Target, a RICIN domain-containing protein from Streptomycetaceae: MAVRARIVAGALGAALLFSLGAPSAGAYQQTIPTTVTWGVAFDPKCLEIADWRTDNGAPARQWDCTGGASQQWNVQGVRTSGGTGSLVNAFSGKCLEIADWRTDNGAPARQWDCTGGANQSWIRTWVPAVGWQLVNAHSGKCLEIADWRTDNGAPARQWDCTGGDNQHWFPFAPGTVR

Starting binder, a 70-residue miniprotein with four helices: QIDVEKVLYRAAMSYKNGAADIYFQLLKDLLEYLKKQGKVDDDFIKEVMELAKKYSPEEIAKIIREAAKQ

Predicted starting complex, target first:
């Protein structure tokens, strides 16, 4: 008690008494909002479909967060941790997928017409104190920004889940500018 | 291994970018880690989580940094 009160008072400065009978803090459960900007964890960029393209095969990549619809994603399916579903680009209406049903490291992420296929299905898992992992349901691999690149245009791809921050994602508000 | 400053950065970033639920979850995760280290207790966690509703991420970060030094 004495150490707790001293720490809180010292950090906030003057004489606020913080040992109030607040309601007990409930457990916080993470639910991904229905529409998000996917922020990259290790640099200040966002997941997008390149160049405002609406065609099948347009690549997914990181880019400065512009607030544009090509950086907005509609999250389908179960939105709590461990839940599975598609990620639909808000501009094109197409699904994020791993190309050609590939299961190898380095297979590119791109948009394609929504087929319901497992290569367009993403398991979303909250990693405590870290962020979200996005795991391709077909390959079991993680969505990442390739090679820890920090430049605009660095490709999104799948890779073995390493725990690296180039494989961690934050579901920011739609229209986020960074 | 939890890096306190990295988690505080992620929490502040999430708050700034309109992801308040992520902010509170990251704070809770960090405080639970500090509890496992013996540095805080459940009462401290409850108070800090309530203060986080009223005070800025910077002010909350100061409180958590002080607790992490214990």
């Amino acid at each position: 008690m004495a150490v707790r009160a001293r720490i809180v008072a010292g950090a906030l400065g003057a004489a606020l008494l913080f040992s109030l009978g607040a309601p007990s803090a409930g457990a916080y459960q993470q639910t991904i909002p229905t529409t998000v900007t996917w922020g990259v964890a290790f640099d200040p960029k966002c997941l997008e479909i390149a160049d405002w393209r609406t065609d099948n095969g347009a690549p997914a990549r990181q880019w400065d967060c512009t607030g544009g619809a090509s950086q907005q994603w509609n999250v389908q399916g179960v939105r709590t941790s461990g839940g599975t579903g598609s990620l639909v680009n808000a501009f094109s209406g197409k699904c994020l997928e791993i190309a050609d049903w590939r299961t190898d490291n380095g297979a590119p992420a791109r948009q394609w017409d929504c087929t319901g296929g497992a290569n367009q299905s993403w398991i979303r898992t909250w990693v405590p104190a870290v962020g979200w992992q996005l795991v391709n349901a077909h390959s079991g691999k993680c969505l990442e920004i390739a090679d820890w690149r920090t430049d605009n245009g660095a490709p999104a791809r799948q890779w073995d889940c390493t725990g690296g921050d180039n494989q961690h994602w934050f579901p920011f508000a739609p229209g986020t500018v960074r | 291994q939890i890096d306190v400053e990295k988690v505080l950065y992620r929490a502040a970033m999430s708050y700034k970018n309109g992801a308040a639920d992520i902010y509170f979850q990251l704070l809770k995760d960090l405080l639970e880690y500090l509890k496992k280290q013996g540095k805080v207790d459940d009462d401290f966690i409850k108070e800090v989580m309530e203060l986080a509703k009223k005070y800025s991420p910077e002010e909350i970060a100061k409180i958590i940094r002080e607790a992490a030094k214990q």

Binder helices 1 and 2 cover a largely nonpolar target surface formed by W126, A129, F170 and F172, with Y28, Q30 and the acidic D165 alongside. Binder helices 3 and 4 meet the target's N-terminal segment, including R4, I7 and L12. All structures and binding changes here come from a computational model, and none is measured.

Introducing D21E+D29N+E47M+E59D into the binder greatly decreases its predicted affinity. The model cannot place this mutant reliably. Binder D29 in helix 2 had hydrogen bonded to target W126 and the A129 backbone. Asparagine lacks its charge and may accept those bonds less well, but the other mutated positions also touched the target and could share the blame.

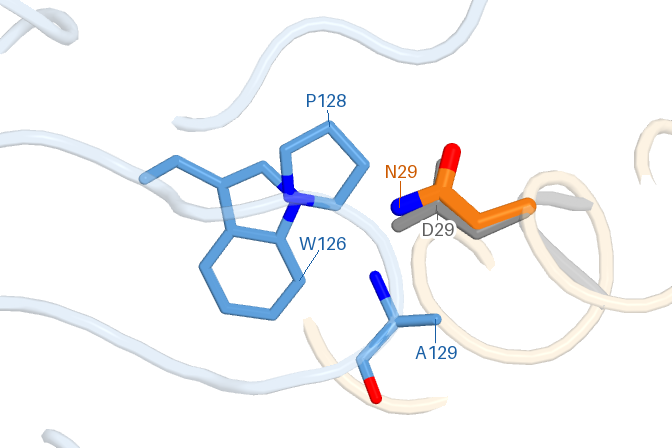
D29N laid onto the earlier pose near target W126, P128 and A129, with the old side chain gray, the new one orange and target residues blue. These views use one predicted model apiece and draw its polar contacts as dashes; the text follows the consensus of the predictions, so the two can differ.

The predicted affinity conferred by V7I+K46R+E47R+K62R trails that of the starting design by a wide margin. Again no dependable pose emerges. Binder V7 lay against target A129, where isoleucine adds bulk, while E47R reverses a charge beside target S19. The two lysines only grazed the target, and no single cause can be identified.

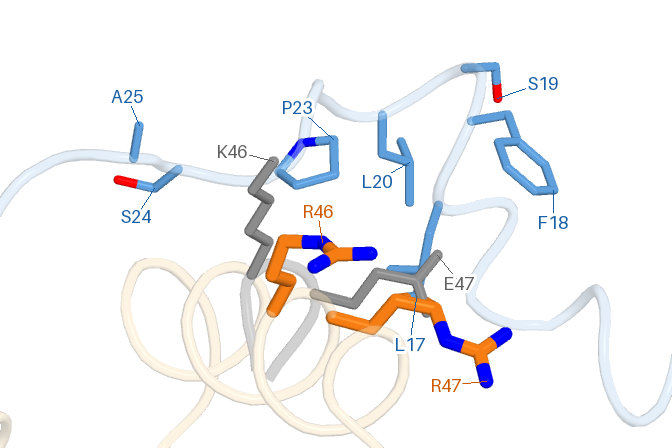
E47R and K46R beside target residues L17 to L20 and P23 to A25.

The predicted effect of R10L on binding is strongly unfavorable. In binder helix 1, R10 formed a salt bridge with target D165, hydrogen bonded to the A129 backbone and lay against V130 and F170. Leucine can supply only nonpolar contact, and the loss of polar anchoring plausibly explains why the pose becomes uncertain.

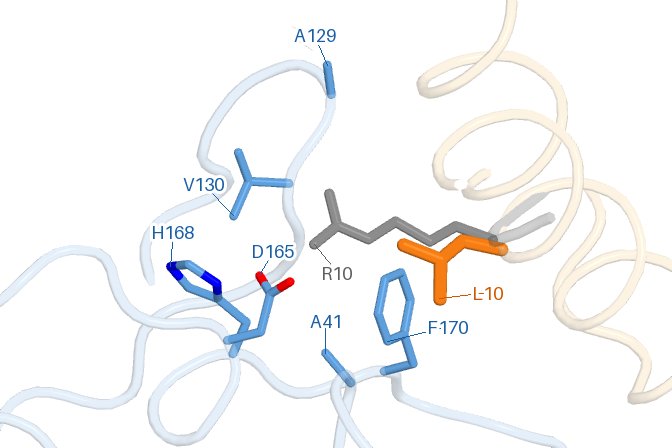
R10L among target A129, V130, D165 and F170.

Compared with the starting design, M13N+Q25T is predicted to bind more weakly. Binder M13 rested on target F170, F172 and R178, whereas the short, polar asparagine hardly reaches the last two. In helix 2, binder T25 keeps the hydrogen bond to target Q30 and the contact with W126 but loses Y28. Both mutations give up aromatic contact, a likely source of the decline.

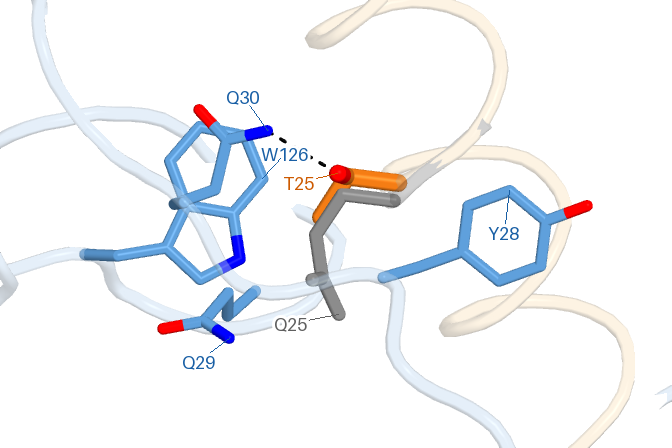
Q25T beside target Y28, Q30 and W126.

With F24R+Q25E+M49K+R65E, the modelled complex seems far more loosely bound. Its pose is unresolved. Binder F24, Q25 and M49 all touched target Y28, while R65 had no regular partner. Surrounding that tyrosine with charges may be costly, since charged groups resist being shielded from water.

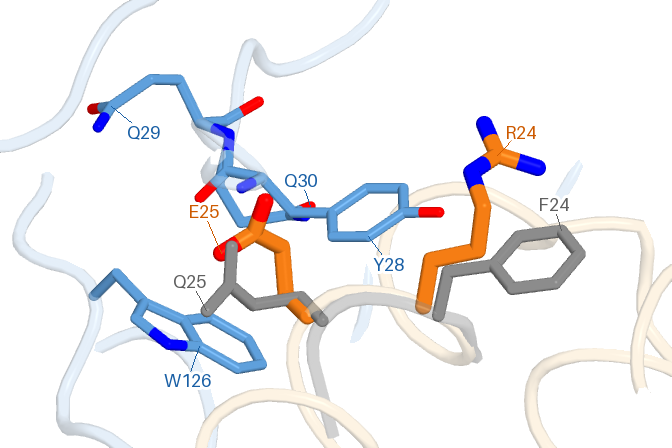
Q25E and F24R laid onto the earlier pose near target Y28, Q30 and W126.

Against the starting design, the K28N mutant wins on predicted affinity. Both lysine and asparagine at this helix 2 position lean on target Y28, and elsewhere binder F44 loses contact with target I7. These contacts do not explain the gain, though a neutral side chain may suit the tyrosine's surroundings. K28N is carried forward in the best design so far.

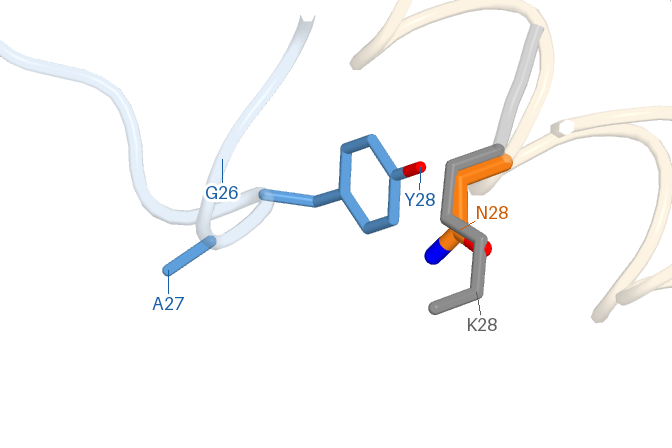
K28N next to target G26, A27 and Y28.

Introducing R10I+S14A+Q25S+D41S sharply lowers predicted affinity. No reliable pose remains. Isoleucine cannot reproduce the salt bridge from binder R10 to target D165, and serine is probably too short to span target Y28, Q30 and W126 as binder Q25 did. Binder S14 and D41 had little or no contact.

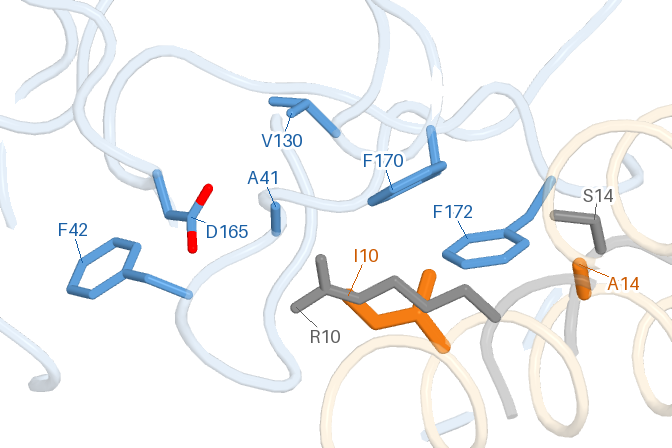
R10I and S14A near target A41, D165, F170 and F172.

The computed affinity conferred by K16Y+L51W+K53M+K54H falls below that of the best design so far. None of the new side chains holds a lasting contact with the target. The lysines had none either, but L51 in binder helix 3 now lay against target L12. The bulkier tryptophan gives up that leucine pairing, which may account for part of the loss.

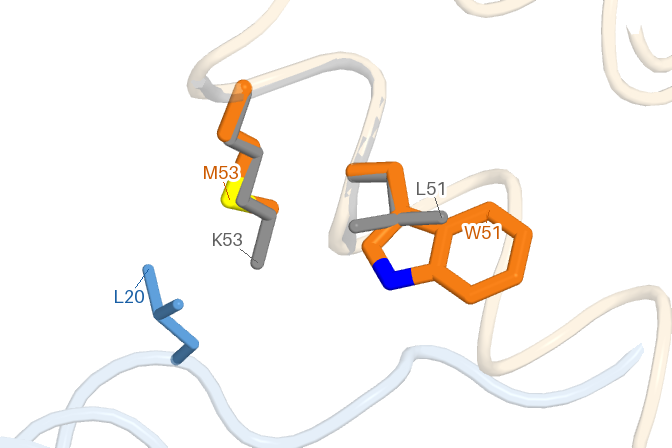
L51W and K53M near target L20, with the old binder laid onto the new pose.

For K6H+L51K, the predicted effect on binding is highly unfavorable. The salt bridge from K6 in binder helix 1 to target D165 dwindles to a glancing contact with the shorter, mostly neutral histidine, and binder K51 leaves target L12. The binder also shifts, separating its N17 from target A173 and T176 and its F44 from target R4. Weakening both ends of the interface may allow this movement.

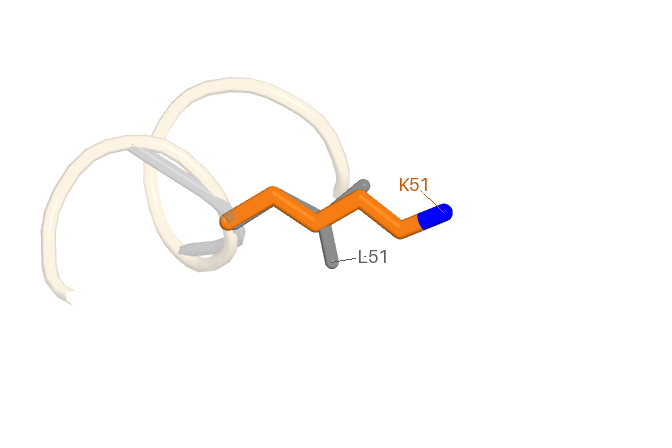
L51K, with the old binder laid onto the new pose and no target residue close enough to draw.

Q1D and the best design so far are about equivalent in predicted binding. Neither side chain at the binder's N-terminus engages the target consistently, so the added charge probably faces water. The mutation is not kept.

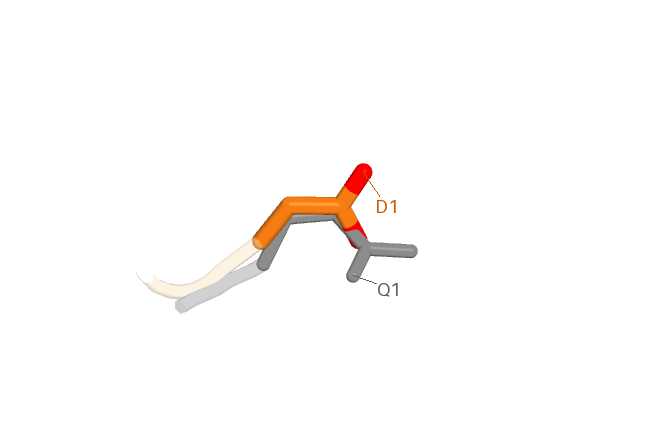
Q1D, with no target residue close enough to draw.

With R10K+D29S+E47S+Y55I, the complex is predicted to be much more loosely bound. The binder's placement becomes uncertain. Lysine preserves the charge that binder R10 offered target D165, but has fewer hydrogen bond donors. Serine may not reach target W126 and A129 as binder D29 did, and binder E47 and Y55 had touched target V8 and L12, respectively. These effects cannot be separated.

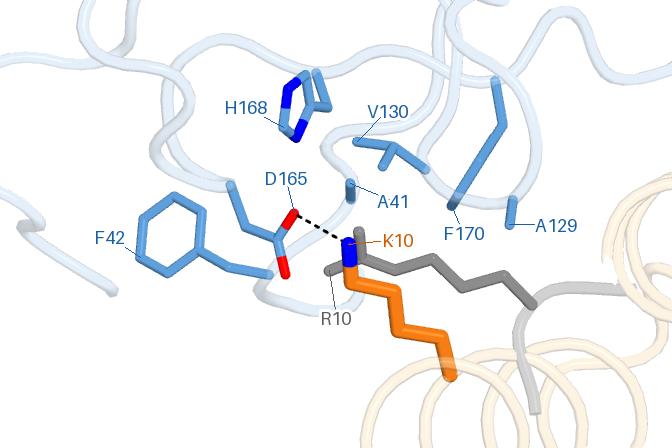
R10K among target V130, D165, H168 and F170.

Against the best design so far, the M13L mutant loses on predicted affinity. Binder M13 touched target F170 and F172, while leucine touches F172 and R178. The side chain remains nonpolar, but in this setting the shorter, branched leucine seems less able to reach both rings.

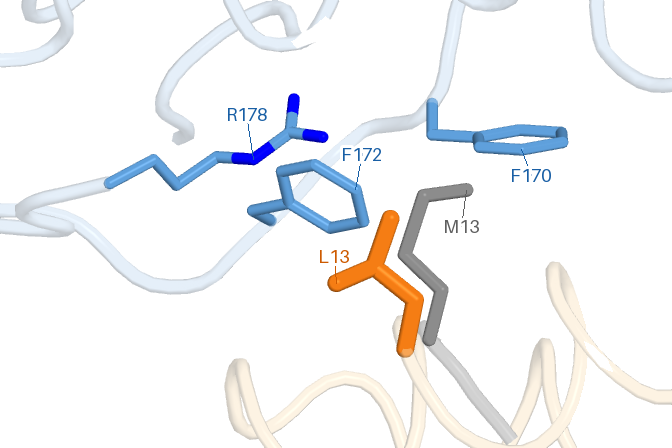
M13L beside target F170, F172 and R178.

Introducing R10L, this time alongside N28, greatly reduces predicted affinity. Here a pose is obtained, in which binder L10 retains contact with target F170 but has no salt bridge to D165. A new contact between binder K46 and target P23 evidently does not compensate.

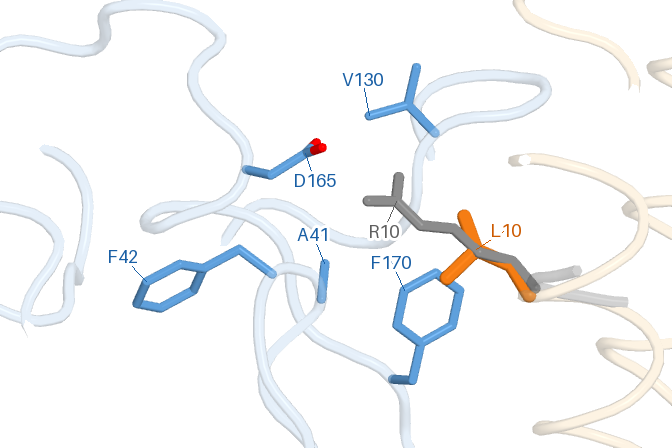
R10L near target A41, V130, D165 and F170.

The predicted affinity conferred by K6R+R10L+M13L+E32D exceeds that of the best design so far. Binder R6 keeps the salt bridge to target D165, lies along V130 and adds hydrogen bonds to the A129 and V130 backbone. Binder L10 meets target A41 and F170, and L13 meets P44 and F172. Binder D32 has no steady partner, but elsewhere binder L26 gains target F170 and binder D41 forms a salt bridge with target R4.

R10L and M13L were each unfavorable alone, so their effect depends on context. A reasonable inference is that arginine at position 6 takes over the polar role of R10, freeing the leucines to fit the nonpolar surface, although K6R is never tested alone. All four mutations are carried forward.

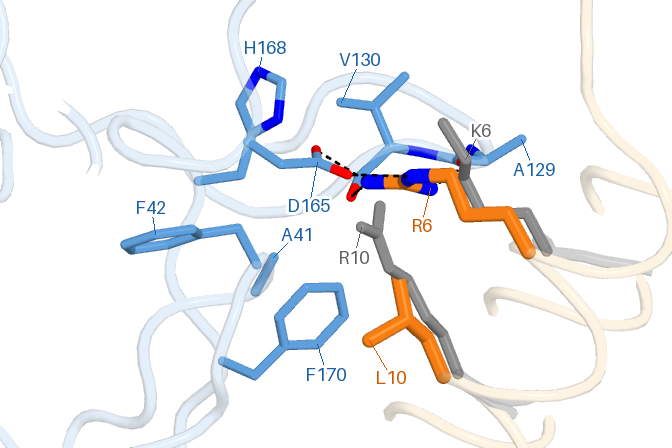
R10L and K6R among target A41, A129, V130, D165 and F170.

The computed effect of D41Y on binding is strongly unfavorable. The model finds no convincing pose. Tyrosine removes the salt bridge from this binder loop to target R4. An aspartate just before a helix can also stabilize its first turn, so the damage may extend to the binder's own structure.

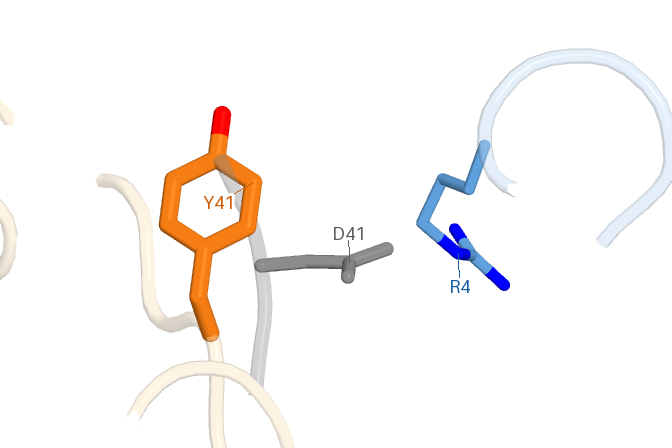
D41Y laid onto the earlier pose beside target R4.

Relative to the best design so far, I2V+D29P is predicted to bind far more weakly. It too lacks a trustworthy pose. Valine shortens binder I2, which touched target A129. Proline is the likelier culprit, since it cannot make the side-chain hydrogen bonds of binder D29 to target W126 and A129 and tends to disrupt helices.

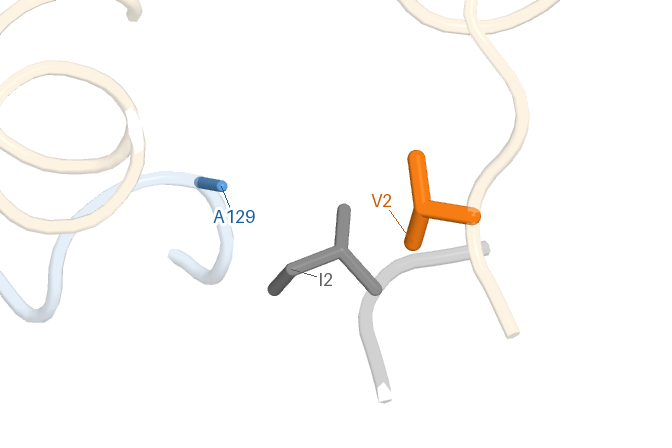
I2V laid onto the earlier pose beside target A129.

With E5D+I22A, the modelled complex seems far more tightly bound. Binder position 5 has no regular target contact before or after. In helix 2, binder I22 pressed against target Q30, W126, F170 and P171, which alanine only brushes. A smaller side chain may let the helix settle more comfortably, but the contacts do not establish this, and neither mutation is tested alone. The salt bridge from binder D41 to target R4 disappears, suggesting that this pairing alone does not explain the D41Y result. Both mutations are kept.

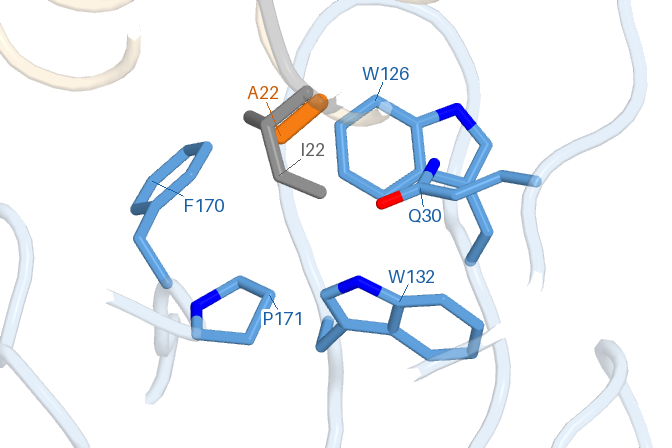
I22A among target Q30, W126, F170 and P171.

This mutant is the best design overall, with a confidently modelled interface and far better predicted binding than the start. It carries E5D+K6R+R10L+M13L+I22A+K28N+E32D.

Final binder: QIDVDRVLYLAALSYKNGAADAYFQLLNDLLDYLKKQGKVDDDFIKEVMELAKKYSPEEIAKIIREAAKQ

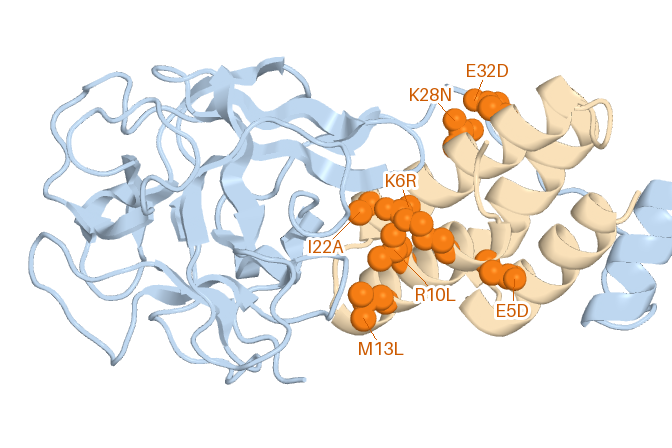
The whole final complex, with the target pale blue, the binder pale orange and side chains that differ from the start as orange spheres.

The predictions favor a binder that covers this target's aromatic surface with moderately sized nonpolar side chains and secures the edges with polar ones. In helix 1, they favor an arginine near target D165, supplied in the final design by R6. Its salt bridge persists, although its hydrogen bonds to the target backbone do not. Alongside R6, binder L10 and L13 suit target F170 and F172, and binder N17 makes a backbone hydrogen bond with target A173.

In helix 2, the favored arrangement has a small residue at 22, Q25 against target Q30 and W126, L26 against W126, A129 and F170, and D29 hydrogen bonding to W126 and the A129 backbone. Near target Y28, it has uncharged binder residues: F24, N28 and M49. Farther along, binder L51, Y55 and I63 provide nonpolar contact with target L12, and binder E47 pairs with target R4.

The predictions argue against removing binder R10 without an arginine at 6, and against tyrosine at 41. Less certainly, because these changes came in groups, they discourage replacing binder D29, Q25 or L51, or crowding target Y28 with charges.